The surface covered by the binder lay mostly on the helices of the target, an Hpt domain-containing protein from a Myxococcales bacterium. It combined a nonpolar patch of alanine, isoleucine and leucine with a tyrosine, a glycine and neighbouring threonines, and it took in several polar side chains, among them a lysine and an asparagine in the N-terminal loop. All structures and binding outcomes described here were predicted by computation, and none was measured experimentally.

The target sequence was: MYRQNPAIMRLRAAYWASLPRKLDSIEVHCLAARSTAESLIQAVREVGQVKGTAGTIGFPDVAEVMSRLEAALIAYSTGERSWTEIEEALATARITVTSPRSKRRS

The starting design, a helical minibinder of 84 residues, was: MKKKTKKIIIDYLEELKKELSEEQKAVVEIIIEILKKDPLFGLKVLNQFLDEKKGKIEDKEFYKELKKLVKKSLKEAEKEEKNN

Predicted complex (target, then binder):
């Protein structure tokens, strides 16, 4: 339905183009989260913003990987999971936001 | 962005939809949802949308007030992001 609306298509393209920079910011805060609680809080906040917005705009794969990263950050903050799970989630998120869009027609 | 300002902008957008086609209303509805989740990106998109509607909205004072508020809010949100 929204695929045929040029303004929505431009909005989706602009958001897609912004994702690598948003992920760069998330990575900075994730790496610092081992040292400061403030960075962990900011990382969770930024990940949640991308999860929600990507889902709204029509990038469910991005929303899913951000959901995984969010869960890993929360579990790390409670001591339930190790830093390795955050690293794995970040790597998956990077692959997802850099995948060619031409393969994803939906 | 302050919760009060966000609610004011959303209220303006609901009123703006009354002058828009169904396709344009759908764009505005998406912008409203983005504003709730990623205010900086939502304001960037809204500012661009309003630029495209310049001269096309019959209520000129309403358009000017909304555009002014959005530009002010966008500049404030960009400053907050740089400070983080």
């Amino acid at each position: 339905m929204y695929r045929q609306n040029p303004a929505i298509m431009r909005l989706r393209a602009a958001y897609w183009a912004s994702l690598p920079r948003k992920l760069d910011s998330i990575e900075v805060h994730c790496l610092a989260a081992r040292s400061t609680a403030e960075s962990l809080i900011q990382a969770v906040r930024e990940v949640g913003q991308v999860k929600g917005t990507a889902g709204t705009i029509g990038f469910p794969d991005v929303a899913e990987v951000m959901s995984r990263l969010e869960a890993a950050l929360i579990a790390y903050s409670t001591g339930e999971r190790s830093w390795t799970e955050i690293e794995e989630a970040l790597a998956t998120a990077r692959i997802t936001v850099t995948s060619p869009r031409s393969k994803r027609r939906s | 962005m302050k919760k009060k300002t966000k609610k004011i902008i959303i209220d303006y957008l609901e009123e703006l939809k009354k002058e828009l086609s169904e396709e344009q209303k759908a764009v505005v509805e998406i912008i409203i949802e983005i504003l709730k989740k990623d205010p900086l990106f939502g304001l960037k998109v809204l500012n661009q949308f309003l630029d495209e509607k310049k001269g096309k909205i019959e209520d000129k004072e309403f358009y000017k007030e909304l555009k002014k508020l959005v530009k002010k809010s966008l500049k404030e949100a960009e400053k907050e992001e740089k400070n983080n």

The starting design could not be placed on the target with confidence. It served as the first running best, and each candidate was made from the running best of the time and compared with it. Mutations always refer to the binder, and target residues are identified as such.

## Candidate 1: A26G, I30M and K37Q

Together, A26G, I30M and K37Q were predicted to impair binding. All three lay in the binder's second helix. Neither parent nor candidate had a reliable pose, so contacts could not explain the decline, although glycine generally destabilises a helix.

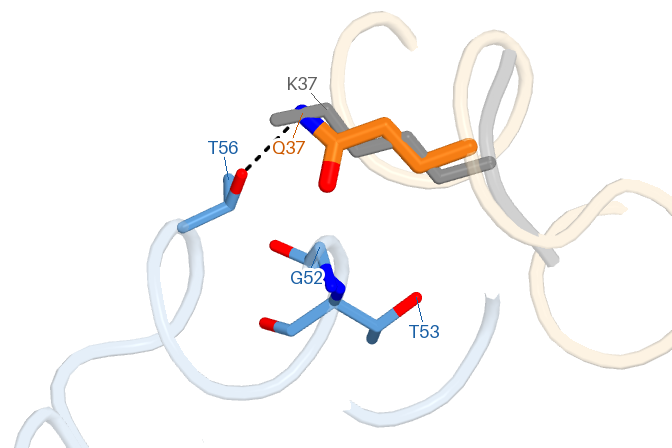
K37Q is shown with target G52, T53 and T56, the old side chain in gray, the new one in orange and the target residues in blue. Only one of the repeated predictions is pictured each time, with dashes for its possible hydrogen bonds; only those that persist from model to model count as bonds in the text.

## Candidate 2: K37E, Q48K and E52D

The combination of K37E, Q48K and E52D was predicted to be damaging. It reversed a charge on the second helix, and on the third it added a positive charge and shortened an acidic side chain. The binder's placement stayed uncertain, leaving no contacts to interpret, and the starting design was retained.

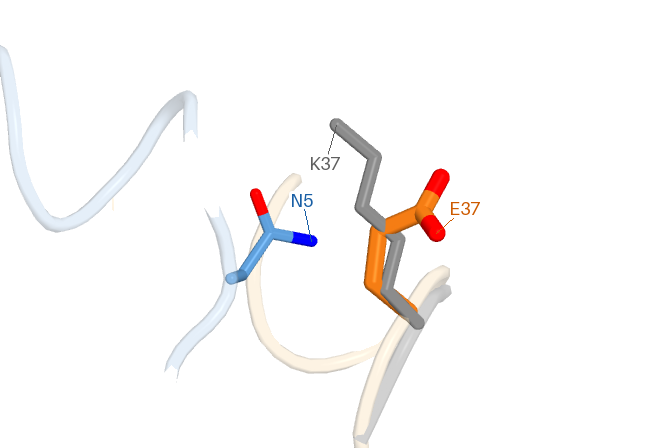
K37E is shown with target N5, the old binder superimposed on the new pose.

## Candidate 3: I30L

The single mutation I30L was predicted to improve binding greatly. The binder now adopted a well-defined pose, in which L30, on the second helix, rested against target I8, L11 and T56. Leucine matches isoleucine in size but branches one carbon further from the backbone and favours helices more, so it may have fitted this largely nonpolar patch better. This candidate became the running best.

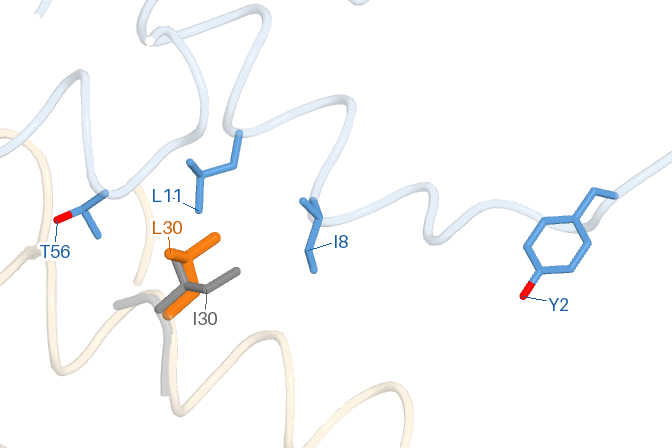
I30L is shown among target Y2, I8, L11 and T56.

## Candidate 4: L30R

L30R was predicted to be severely damaging. Whereas leucine had lain against target I8, L11 and T56, the arginine variant had no dependable placement. Burying a charge beside those nonpolar side chains was probably too costly.

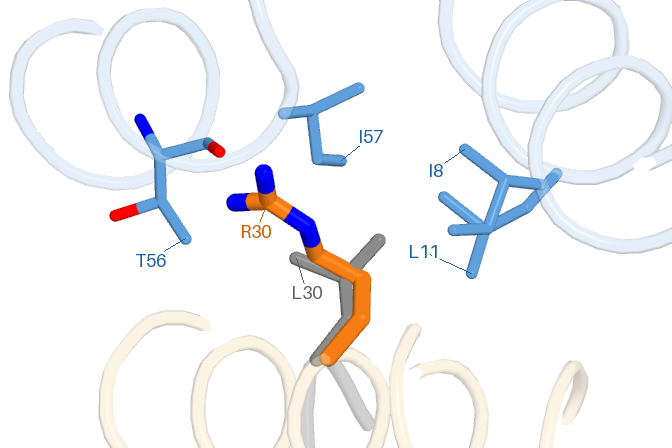
L30R is overlaid on the earlier pose, with target I8, L11, T56 and I57.

## Candidate 5: L30S and N84R

Pairing L30S with N84R was predicted to impair binding sharply, and the pose became uncertain. Serine, small and polar, seemed a poor replacement for leucine against target I8, L11 and T56. The binder's terminal N84 had only grazed target H29 and Q42, which made position 30 the likelier cause, though the two were not separated.

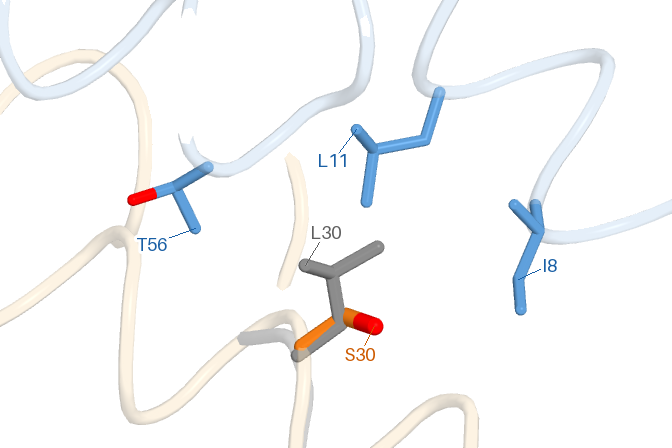
L30S is overlaid on the earlier pose, with target I8, L11 and T56.

## Candidate 6: E23Y, V27P and E52Q

With E23Y, V27P and E52Q, binding was predicted to be greatly impaired, and no reliable pose emerged. E23 had lain against target N5 and made a backbone hydrogen bond to it, V27 had contacted target A7, and E52 had formed a salt bridge with target R10. Proline could have distorted the second helix, while glutamine lacked the charge for the bridge.

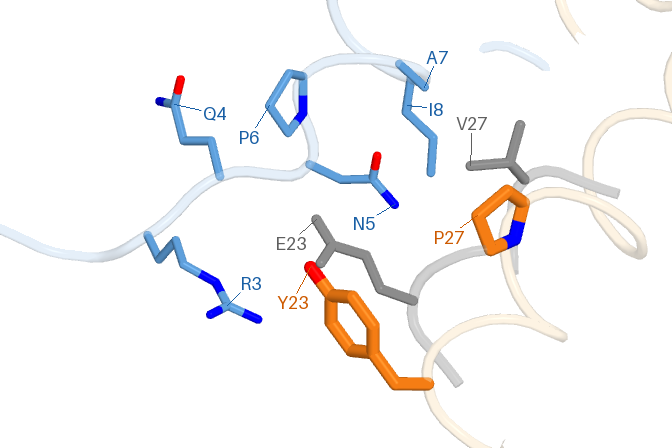
E23Y and V27P are overlaid on the earlier pose, with target residues R3 to I8.

## Candidate 7: E23S and E52D

E23S and E52D were jointly predicted to be highly damaging. The glutamates had engaged target N5 and R10, respectively, and with both shortened the binder could not be placed securely. Aspartate kept the charge but may have lacked the reach to target R10; a cost from serine was also possible.

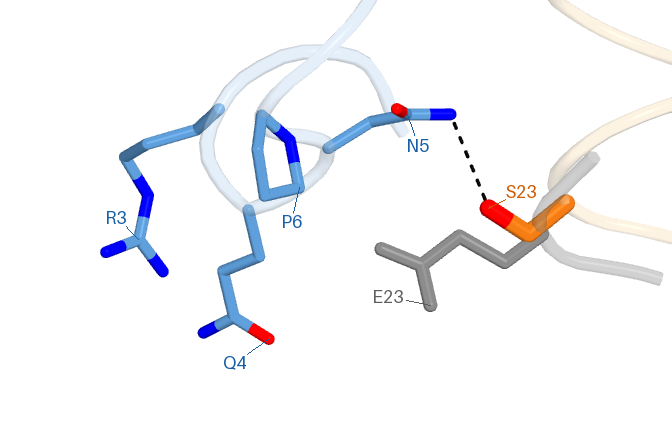
E23S is shown with target R3, Q4, N5 and P6.

## Candidate 8: E33K

E33K was predicted to be tolerated, leaving binding about the same. K33 settled against target T56, which glutamate had only brushed, while binder K37 exchanged its hydrogen bond to that threonine for simple packing. The changes may have offset each other, and the mutation was not kept.

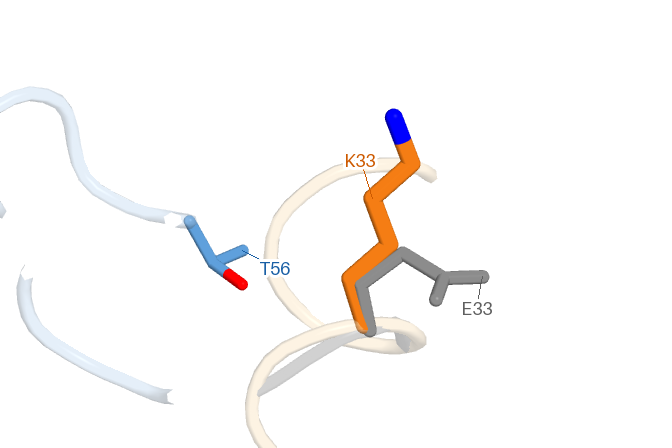
E33K is shown beside target T56.

## Candidate 9: E33Y, K37Q and D38T

Introducing E33Y, K37Q and D38T was predicted to impair binding severely, and left the pose unresolved. E33 had been marginal, but K37 had covered target G52 and hydrogen-bonded to target T56. D38, in a binder loop, had formed a salt bridge with target K22 and leaned on target Q49 and T53. Neutral threonine could not preserve that charge pair, a plausible part of the loss.

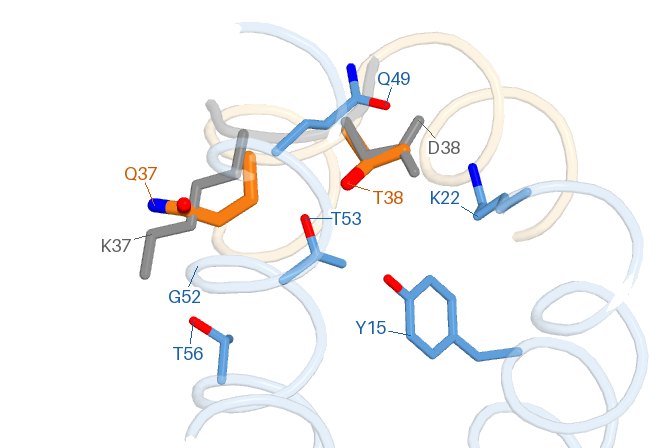
D38T and K37Q are overlaid on the earlier pose, with target K22, Q49, G52, T53 and T56.

## Candidate 10: L30Q, I34W and F41I

The set L30Q, I34W and F41I was predicted to be very damaging, with no trustworthy pose. Alongside the L30 contacts, I34 had met target L11 and I57, and F41, on the third helix, had lain against target L11, A14, Y15 and I57. Added polarity, added bulk and the loss of an aromatic ring could each have disrupted this nonpolar cluster.

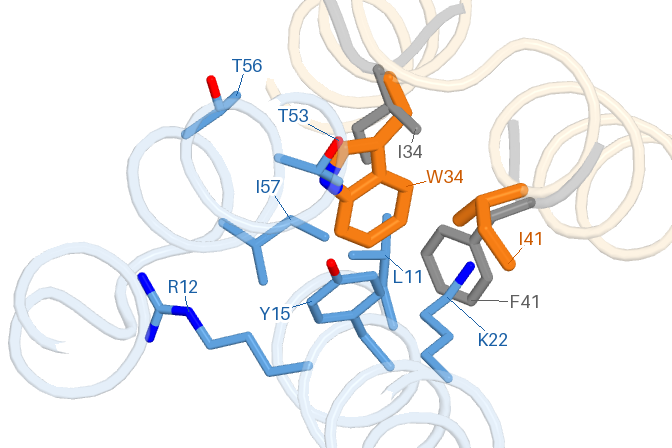
I34W and F41I are overlaid on the earlier pose, with target residues including L11, Y15 and I57.

## Candidate 11: Q48M

On its own, Q48M was predicted to impair binding greatly. Q48, on the third helix, had made no persistent contact with the target, yet the methionine variant lost its defined placement. The contacts did not explain this result.

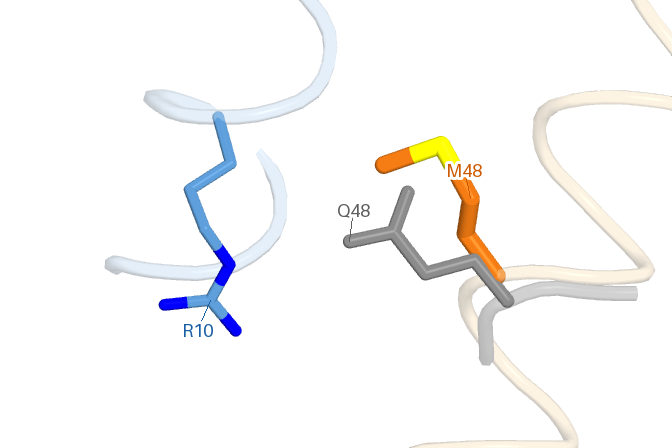
Q48M is shown with target R10.

## Candidate 12: E23Y, D38G and F41L

Combining E23Y, D38G and F41L was predicted to be strongly damaging, and the binder's position became doubtful. Glycine removed the carboxylate that had paired with target K22, leucine replaced the ring against target L11, A14, Y15 and I57, and tyrosine added bulk where E23 had met target N5. Any of these could have contributed.

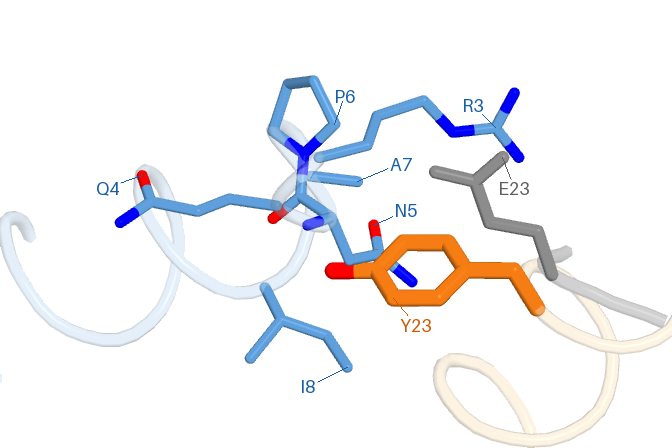
E23Y is overlaid on the earlier pose, with target residues R3 to I8.

## Candidate 13: E23D, K37E and P39E

E23D, K37E and P39E were predicted to impair binding heavily, and the binder took up a different pose. D23 did not keep the contact with target N5, and E39 lost proline's faint contact with target Q49. E37 left target G52 and T56 and merely skimmed target N5. The added negative charge around the binder's loop may have disfavoured the earlier arrangement.

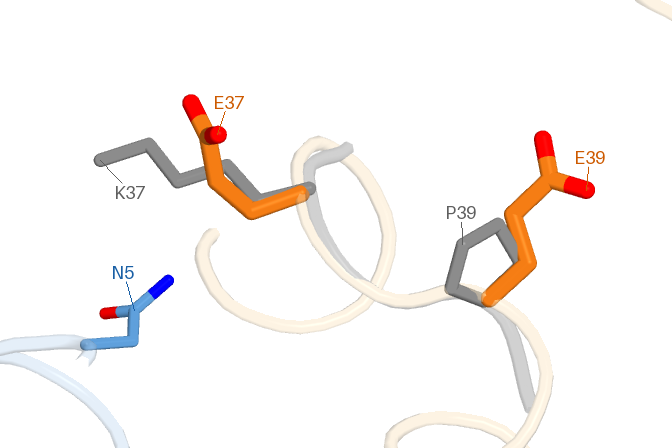
K37E and P39E are shown with target N5, the old binder superimposed on the new pose.

## Candidate 14: E14K, K37H and V45A

Together, E14K, K37H and V45A were predicted to be advantageous. H37 gave up lysine's hydrogen bond to target T56 but lay against target T53 as well as G52, where the absence of a side chain plausibly left room for a flat ring. A45 retained valine's contact with target L11, and position 14, on the first helix, had no lasting target contact in either form. Meanwhile, target I57 gained contact with binder L30 and lost it with binder F41. No single mutation could be credited, and all three passed into the new running best.

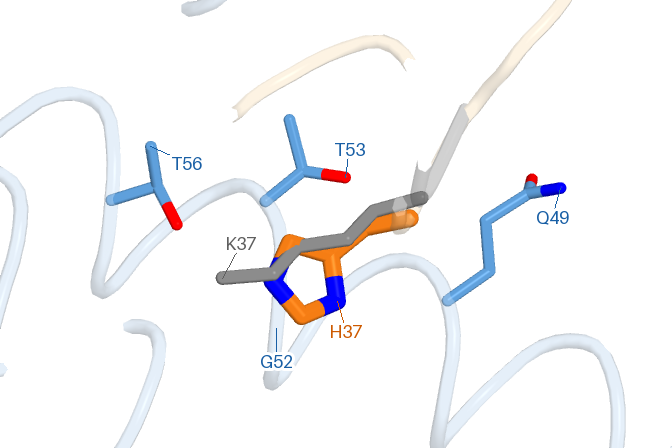
K37H is shown with target Q49, G52, T53 and T56.

## Candidate 15: E23L

E23L was predicted to be essentially neutral. Leucine preserved the backbone hydrogen bond to target N5, suggesting that this interaction did not need an acidic side chain. The running best kept E23.

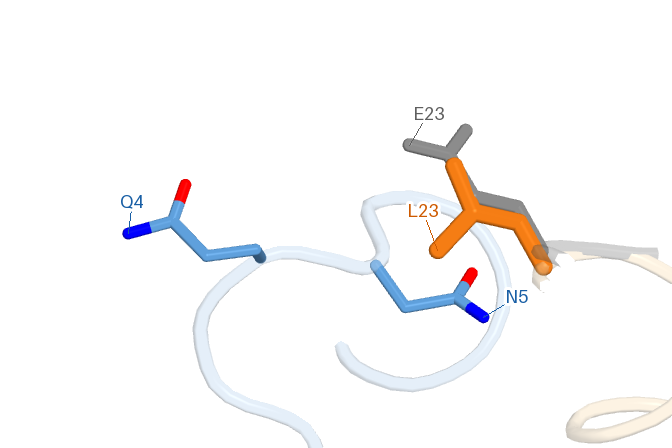
E23L is shown beside target Q4 and N5.

## Candidate 16: L30V, I31R and E33S

The mutations L30V, I31R and E33S were predicted to be severely damaging, and no clear pose remained. Valine, shorter than leucine and branched like the original isoleucine, may have failed to span target I8, L11, T56 and I57. I31 and E33 had made only glancing contact with target L11 and T56, respectively, but arginine at 31 could also have brought a charge too near the nonpolar patch.

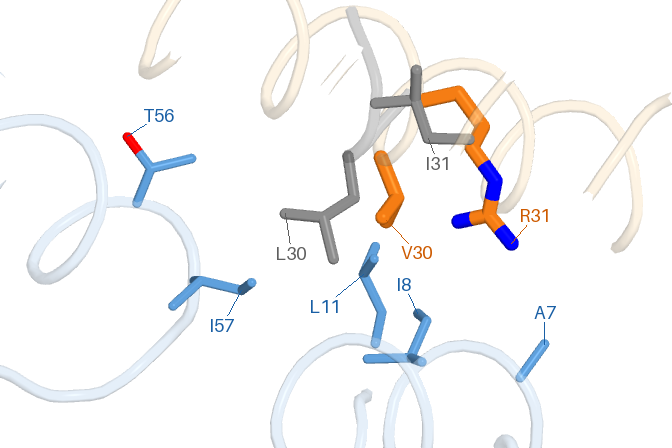
L30V and I31R are overlaid on the earlier pose, with target A7, I8, L11, T56 and I57.

## Candidate 17: D38S, F41H and A45G

After D38S, F41H and A45G, binding was predicted to be greatly impaired and the placement was unreliable. Serine could not sustain the salt bridge with target K22, histidine offered a more polar ring to target L11, A14 and Y15, and glycine removed the methyl group that had met target L11. Their individual costs were unknown.

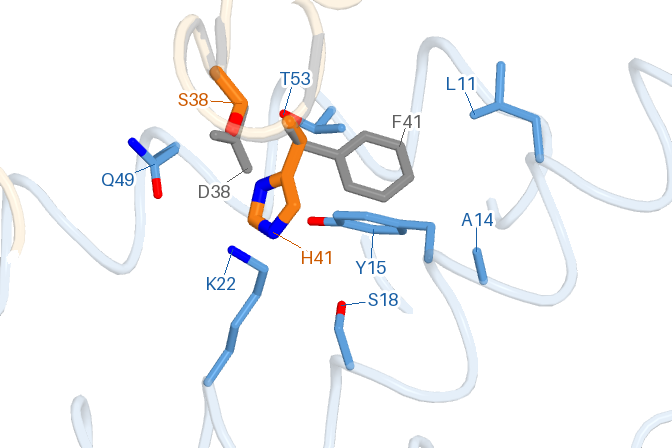
F41H and D38S are overlaid on the earlier pose, with target residues including L11, A14, Y15 and K22.

## Candidate 18: A26T and H37F

A26T with H37F was predicted to be tolerated, without appreciable gain. F37 covered target G52 and T53 as histidine had, consistent with room for a ring, and added a backbone hydrogen bond to target Q49. T26 stayed peripheral, brushing target I8 where alanine had brushed target N5 and I8. Neither mutation was carried forward.

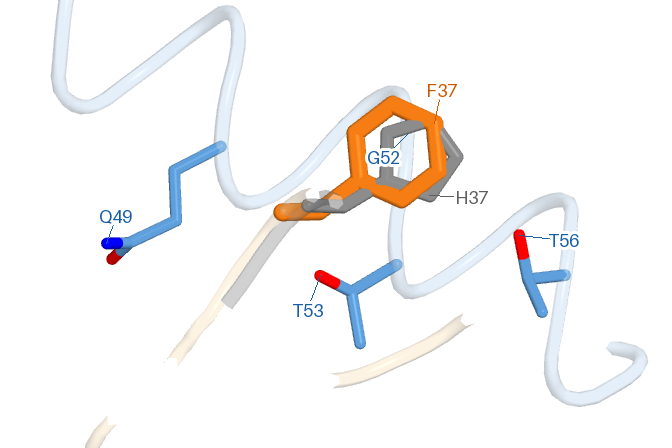
H37F is shown with target Q49, G52, T53 and T56.

## Candidate 19: A26E and V27Y

The pair A26E and V27Y was predicted to improve binding. E26 turned alanine's light contacts into a hydrogen bond to target N5 and packing against target I8. Y27 extended over target A7, I8 and L11, of which valine had reached only A7, while binder L30 and I34 lost their contacts with target L11. The longer side chains apparently covered the target's N-terminal region more fully, though their contributions were not isolated. Both were retained.

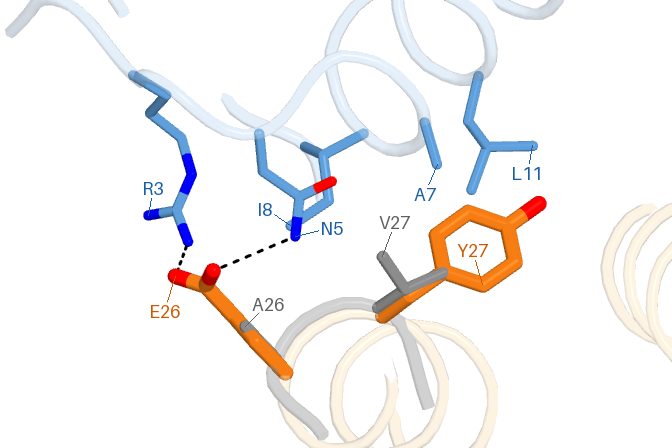
V27Y and A26E are shown with target R3, N5, A7, I8 and L11.

## The final design and the target's preferences

Candidate 19 was the best design overall, carrying E14K, A26E, V27Y, I30L, K37H and V45A. It was predicted to bind far better than the starting design, and its interface was modelled with confidence.

Its sequence was: MKKKTKKIIIDYLKELKKELSEEQKEYVELIIEILKHDPLFGLKALNQFLDEKKGKIEDKEFYKELKKLVKKSLKEAEKEEKNN

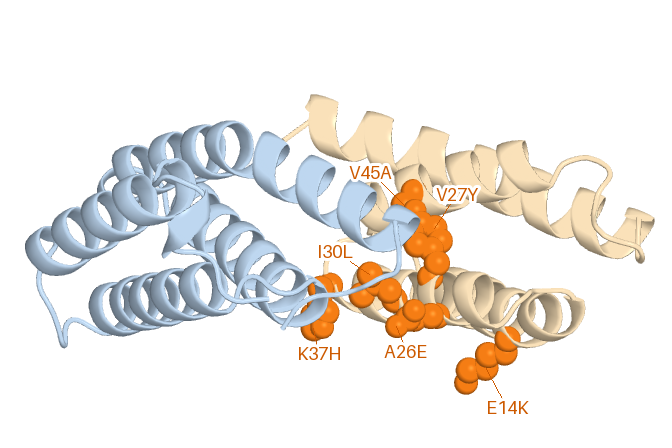
The final complex is shown with the target in pale blue, the binder in pale orange and the side chains that differ from the start as orange spheres.

The predictions favoured a nonpolar binder face over target I8, L11 and I57. The clearest preference was for leucine at binder position 30, where single mutations showed both isoleucine and arginine to be far poorer. Around it, Y27 covered target A7, I8 and L11, I34 met target I57, and F41 lay against target L11, A14 and Y15. Support for aromatic rings at 27 and 41 and an aliphatic side chain at 34 came only from combined mutations.

At the edges, the favoured design had an acidic D38 paired with target K22, a ring at 37 over target G52 and T53, and hydrogen bonds from E23 and E26 to target N5, while N84 rested on target Q42. Leucine at binder position 23 and lysine at 33 were tolerated.

The predictions disfavoured methionine at binder position 48, for no evident reason. They also disfavoured every combination that made position 30 smaller or polar, replaced binder D38, F41 or E52, or put glycine or proline into the binder's contacting helices.